Designing a minibinder against a bacterial stress-response A/B barrel protein

A glycine sits within a helix at the centre of this site, and its lack of a side chain leaves room among the surrounding leucines, phenylalanines and glutamates. It belongs to the target, a bacterial stress-response A/B barrel domain-containing protein, of which the sequence below may be a single domain. The binder is a helical miniprotein of 64 residues. All structures and outcomes described here are computational predictions, untested by experiment.

Target sequence: MNPFVHAVHFWLQPDVSDERRAALVEALKGLGESPNVASCRVGVPAGTDRPVVDNSYDIQLVCGFNSVEDHDRYQSADDTLHTQFIENFKDTWAKVVIYDSLEA

Starting binder sequence: QEVTVEELRELNERVVRALRAEGTRAGEALASFLRVRFKVVVESGSQRRKRSFFRRLRRLLAAR

The glycine is target Gly30, flanked by Glu26, Lys29 and Glu33, with another helix presenting Leu81, Gln84, Phe85, Asn88 and Phe89 nearby. The binder lays its second helix along this surface, while its third approaches the glutamates. Each candidate makes one substitution in the binder and is compared with the running best, initially the starting design.

The first candidate, Arg56Tyr, replaces a third-helix arginine that forms a salt bridge with target Glu26 and lies near the like charge of Lys29. It is inferior by the score. The tyrosine rests against Glu26, but binder Leu30 and Leu60 lose that glutamate, and binder Ser32 loses its hydrogen bond to target Asn88. An aromatic contact seems a poor exchange for the charge pair.

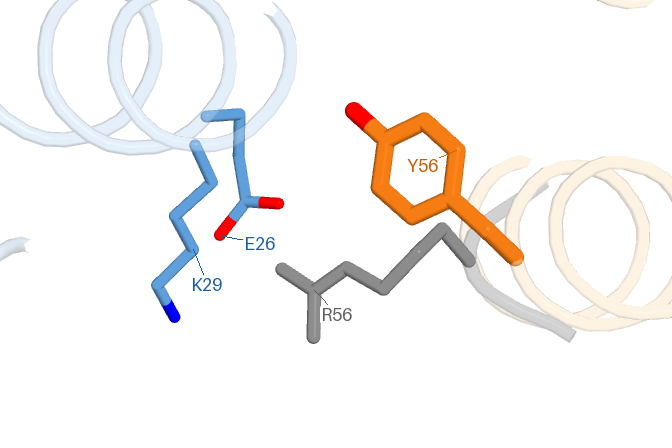
Arg56Tyr beside target Glu26 and Lys29, with the old side chain in gray, the new one in orange and target residues in blue. In every panel, a dashed line is a polar contact in that particular model; some don't hold up in repeat predictions, and the text doesn't count them.

Ala29Ser adds a hydroxyl to a second-helix alanine that touches target Phe89 and makes a backbone hydrogen bond to Asn88. The substitution is predicted to be damaging. Serine keeps both interactions, and small shifts elsewhere offer no clear explanation. A slightly larger, polar group may fit less comfortably against the phenyl ring.

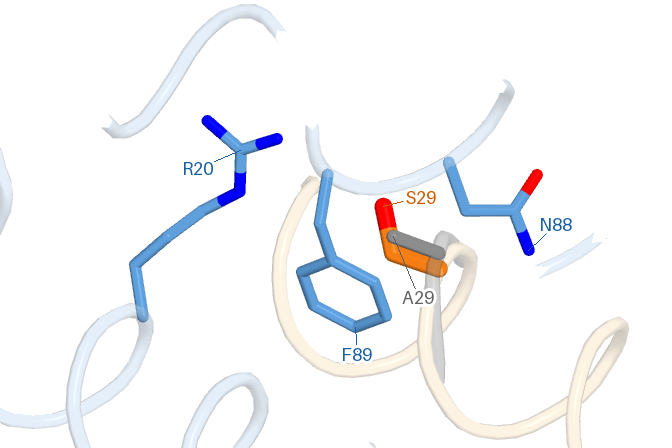
Ala29Ser with target Arg20, Asn88 and Phe89.

Further along the same helix, Val41Gln alters a residue lying against target Glu33. This candidate is far inferior by the score, and no reliable bound arrangement emerges. Its contacts therefore cannot be read, though a long polar side chain may be hard to accommodate where the compact valine fits.

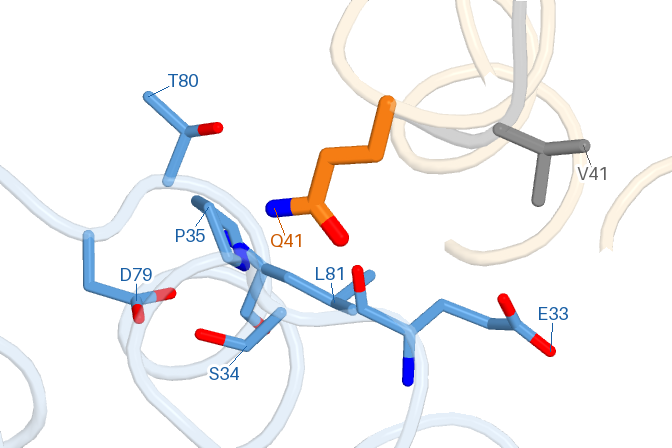
Val41Gln laid onto the earlier design's pose, with target Glu33, Ser34, Pro35, Asp79, Thr80 and Leu81.

In the second helix, Ser32 makes a hydrogen bond to target Asn88, and Ser32Leu exchanges it for a larger, nonpolar residue. The predicted damage is severe. Leucine only grazes target Gln84 and Asn88, so the likely cost is a lost hydrogen bond with little packing gained in return.

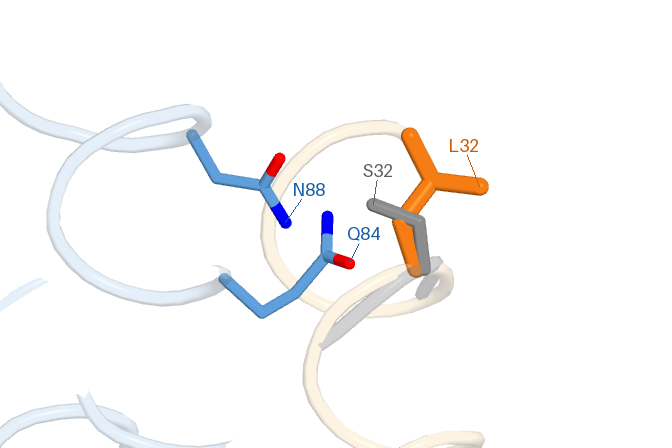
Ser32Leu with target Gln84 and Asn88.

Arg37Gln removes the charge from a second-helix residue that lies against target Gly30 and Glu33. It is predicted to be tolerated, with essentially no change, and the starting design remains the running best. Glutamine keeps the contact with Gly30 and reaches target Leu81, while binder Val40 loses its contacts. The position apparently does not require a positive charge.

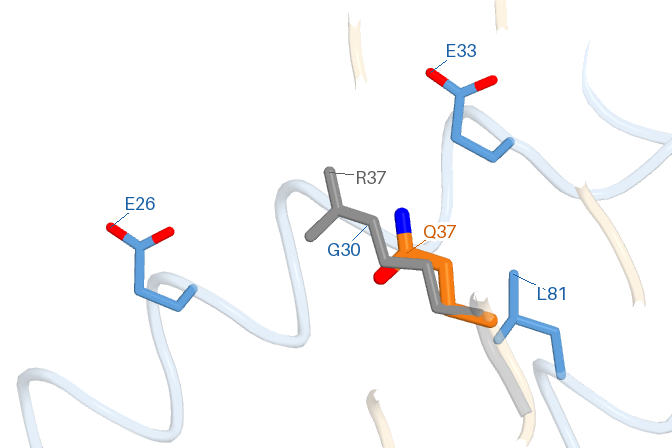
Arg37Gln with target Glu26, Gly30, Glu33 and Leu81.

Arg56Met returns to the arginine paired with target Glu26, offering a long, flexible but neutral side chain. By the score, the result is inferior. Methionine scarcely reaches the glutamate, which suggests that length cannot stand in for charge.

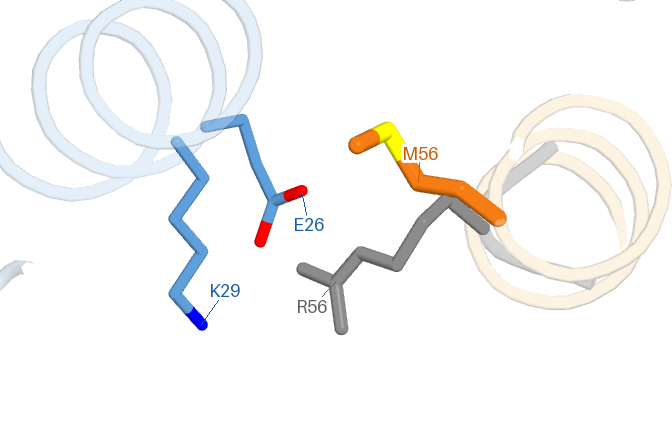
Arg56Met with target Glu26 and Lys29.

Arg56His puts a polar ring in place of the same salt-bridging arginine. The prediction is that this is damaging, although histidine both touches target Glu26 and forms a hydrogen bond with it. Histidine is mostly uncharged at neutral pH, and its hydrogen bond probably recovers only part of what the salt bridge provides.

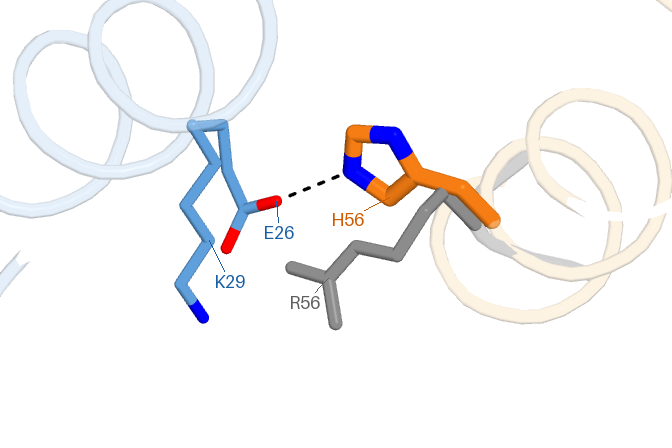
Arg56His with target Glu26 and Lys29.

Phe33Leu shrinks the second-helix residue at the heart of the interface, which contacts target Ala27, Gly30, Leu31, Leu81, Gln84, Phe85 and Phe89. The candidate proves inferior by the score. Leucine retains most of these neighbours but no longer reaches Gly30 or Leu31, and binder Leu30 and Val40 also lose contacts. The pocket appears to need the full reach of the ring.

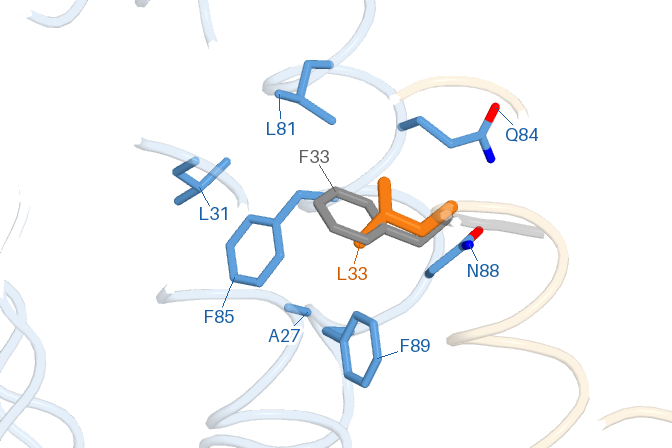
Phe33Leu with target Ala27, Leu31, Leu81, Gln84, Phe85, Asn88 and Phe89.

Val40Ala trims a second-helix residue that touches target Glu33 and Leu81. The score is about level, so the substitution counts as tolerated but is not carried forward. Alanine still meets Glu33, and the lost contact with Leu81 seems to matter little.

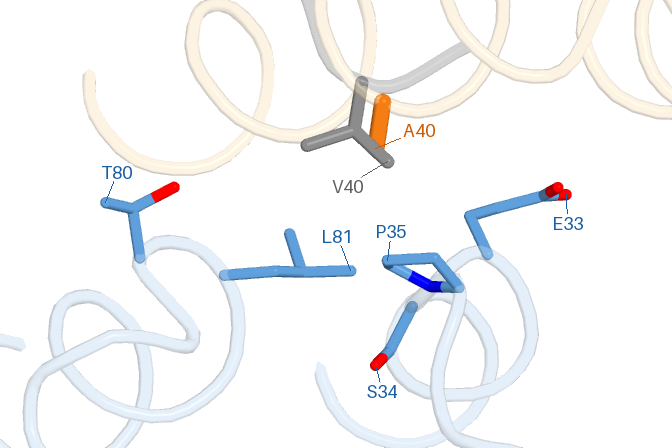
Val40Ala with target Glu33, Ser34, Pro35, Thr80 and Leu81.

In the third helix, Arg49Tyr replaces an arginine that engages target Glu33 through both a salt bridge and a hydrogen bond to its backbone. The substitution is predicted to be highly damaging, and the binder can no longer be placed with confidence. Loss of the charge pair is a plausible cause, though the bulk of the ring could also contribute.

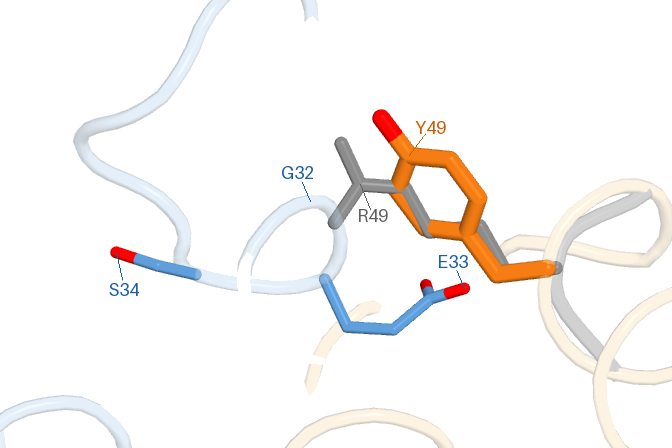
Arg49Tyr laid onto the earlier design's pose, with target Gly32, Glu33 and Ser34.

Ala29Val introduces a branched side chain where alanine meets target Phe89 and bonds through its backbone to Asn88. The outcome is far inferior by the score, with no trustworthy model of the complex. Since valine is nonpolar, polarity alone cannot account for the sensitivity of this position. Lack of space is the likelier explanation for both serine and valine.

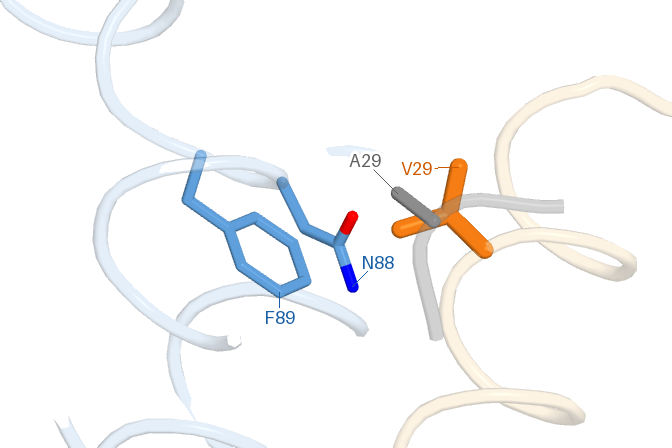
Ala29Val with target Asn88 and Phe89.

Phe53Leu changes a third-helix residue that has no consistent contact with the target. It is predicted to be advantageous and becomes the running best, so subsequent candidates carry Leu53. The leucine also stays clear of the target, and binder Val40 loses its contact with target Leu81. The contacts do not explain the gain, which may arise from how the binder's own helices fit together.

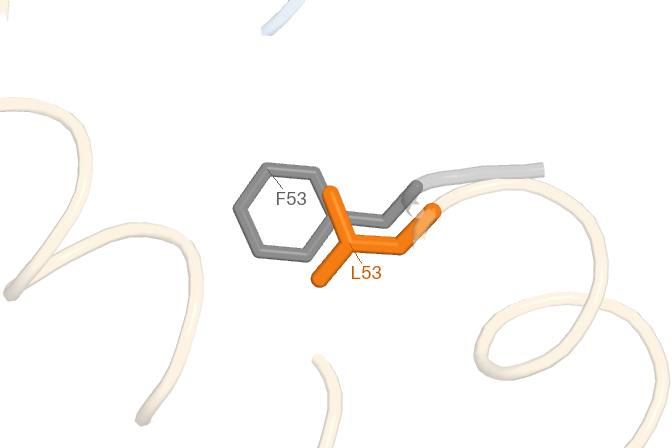
Phe53Leu, with no target residue close enough to be drawn.

Near the start of the second helix, Arg25Glu reverses the charge of a residue that forms a salt bridge with target Asp91 and sits close to the like charge of Arg20. The reversal is predicted to be tolerated, leaving the running best unchanged. Glutamate only brushes Arg20. The salt bridge may be dispensable, or its loss may be offset by relief of the repulsion.

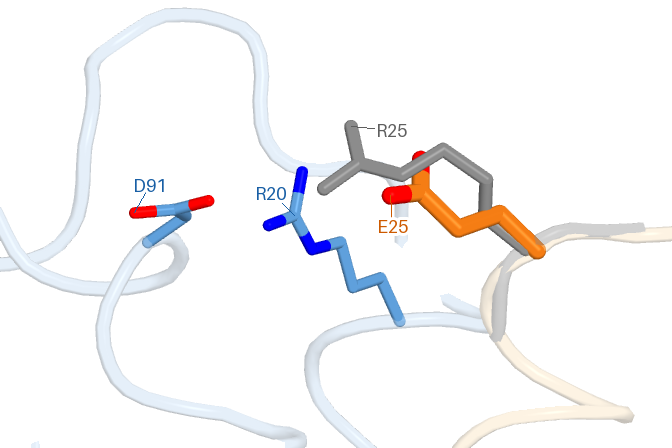
Arg25Glu with target Arg20 and Asp91.

Arg25Trp places a large aromatic group at that position, where arginine lies between target Arg20 and Asp91. This candidate is inferior by the score. Tryptophan finds no lasting contact with the target. Because glutamate also gives up the salt bridge and is tolerated, the cost more probably comes from a bulky, largely nonpolar ring at a charged edge.

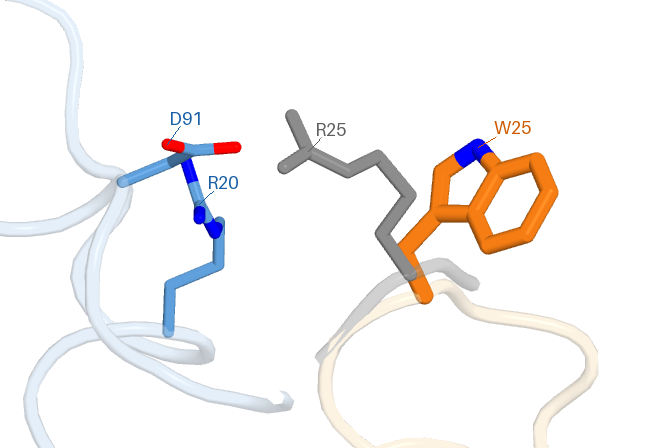
Arg25Trp with target Arg20 and Asp91.

Arg37Met alters an arginine that, in the current running best, forms a salt bridge with target Glu26 and rests on Glu33. The substitution is superior by the score and is carried forward with Leu53. Methionine lies across target Gly30, Glu33 and Leu81. In the binder, Arg59 now pairs with target Glu26 and Ser52 makes a hydrogen bond to target Glu33, while Arg49 loses its salt bridge and Leu30 loses target Ala23. Glutamine reaches Gly30 and Leu81 without benefit, albeit in the starting design, so the gain may reflect a more hydrophobic cover for this patch, helped by the rearranged polar contacts.

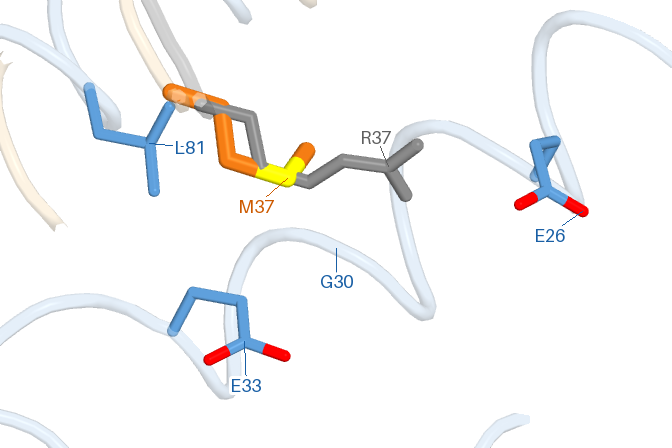
Arg37Met with target Glu26, Gly30, Glu33 and Leu81.

Binder Arg56 now forms salt bridges with both target Glu26 and Glu33, and Arg56Asn replaces it with a short amide. The predicted effect is damaging. Asparagine makes only marginal contact with Glu33, and binder Arg59 comes close to the like charge of target Lys29. As with tyrosine, methionine and histidine, the missing positive charge is the simplest explanation.

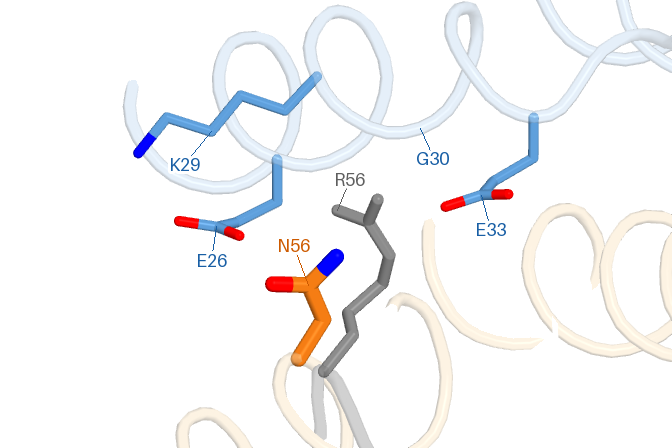
Arg56Asn with target Glu26, Lys29, Gly30 and Glu33.

Leu60His changes a residue near the end of the third helix that leans on target Glu26. The score marks it as inferior. Histidine keeps no regular contact with the target, and binder Arg56 and Arg59 both lose their salt bridges to Glu26. The leucine may therefore help to hold this end of the helix where the arginines can reach their partner.

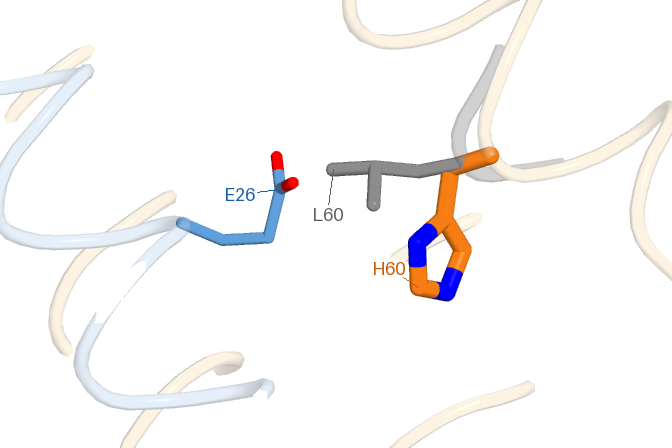
Leu60His with target Glu26.

Ala29Lys brings a long, charged side chain to the position where alanine adjoins target Asn88 and Phe89. It is predicted to be severely damaging. Lysine still touches Phe89, but the backbone hydrogen bond to Asn88 disappears and binder Phe33 loses target Leu31. Together with serine and valine, this suggests that added bulk here disturbs the close approach of the second helix.

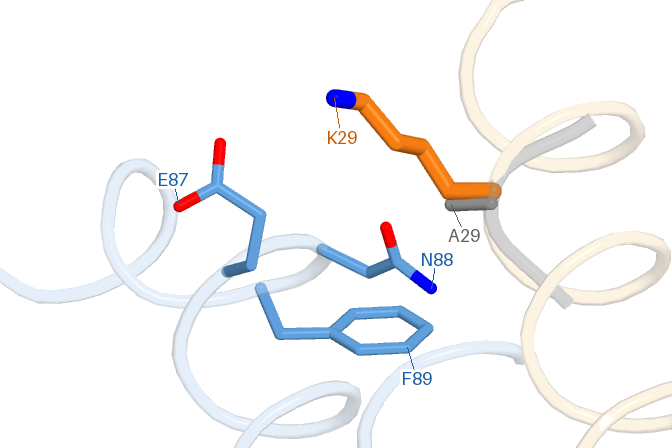
Ala29Lys with target Glu87, Asn88 and Phe89.

The best design overall carries Phe53Leu and Arg37Met. It is far superior to the starting design by the score, and its interface is predicted with confidence.

Final binder sequence: QEVTVEELRELNERVVRALRAEGTRAGEALASFLRVMFKVVVESGSQRRKRSLFRRLRRLLAAR

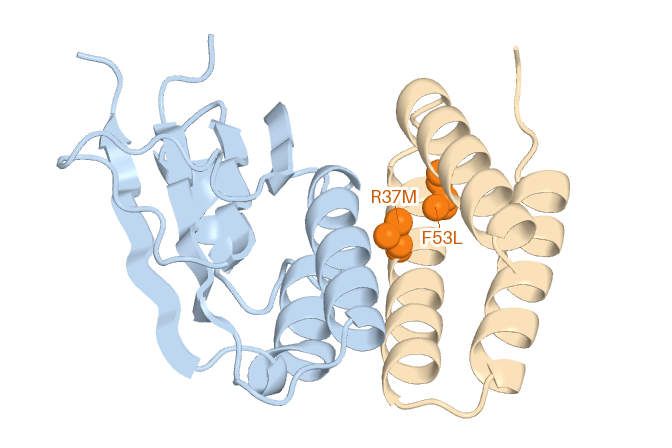
The final complex, with the target in pale blue, the binder in pale orange and the side chains that differ from the start as orange spheres.

For this target, the predictions favor a binder built around a close-fitting second helix. Binder position 33 does best with phenylalanine, which reaches target Gly30 and Leu31 in the pocket lined by Leu81 and Phe85, and position 37 with methionine, which covers the adjoining surface. Beside target Asn88 and Phe89, the binder is best left with alanine at 29 and a hydrogen-bonding serine at 32. Along the acidic flank, the predictions favor binder Arg56 between target Glu26 and Glu33, accompanied by Arg59 and Ser52 and supported by Leu60. Away from the target, leucine is preferred to phenylalanine at binder position 53.

The binder substitutions to avoid, on the same predicted evidence, are larger residues at 29, neutral residues at 56, leucine at 32 or 33, glutamine at 41, histidine at 60 and tryptophan at 25. Tyrosine at 49 is also strongly disfavored, although it is tested only while Arg49 still pairs with target Glu33. There is more latitude in the size of binder residue 40 and the charge of residue 25, where alanine and glutamate respectively leave the prediction essentially unchanged.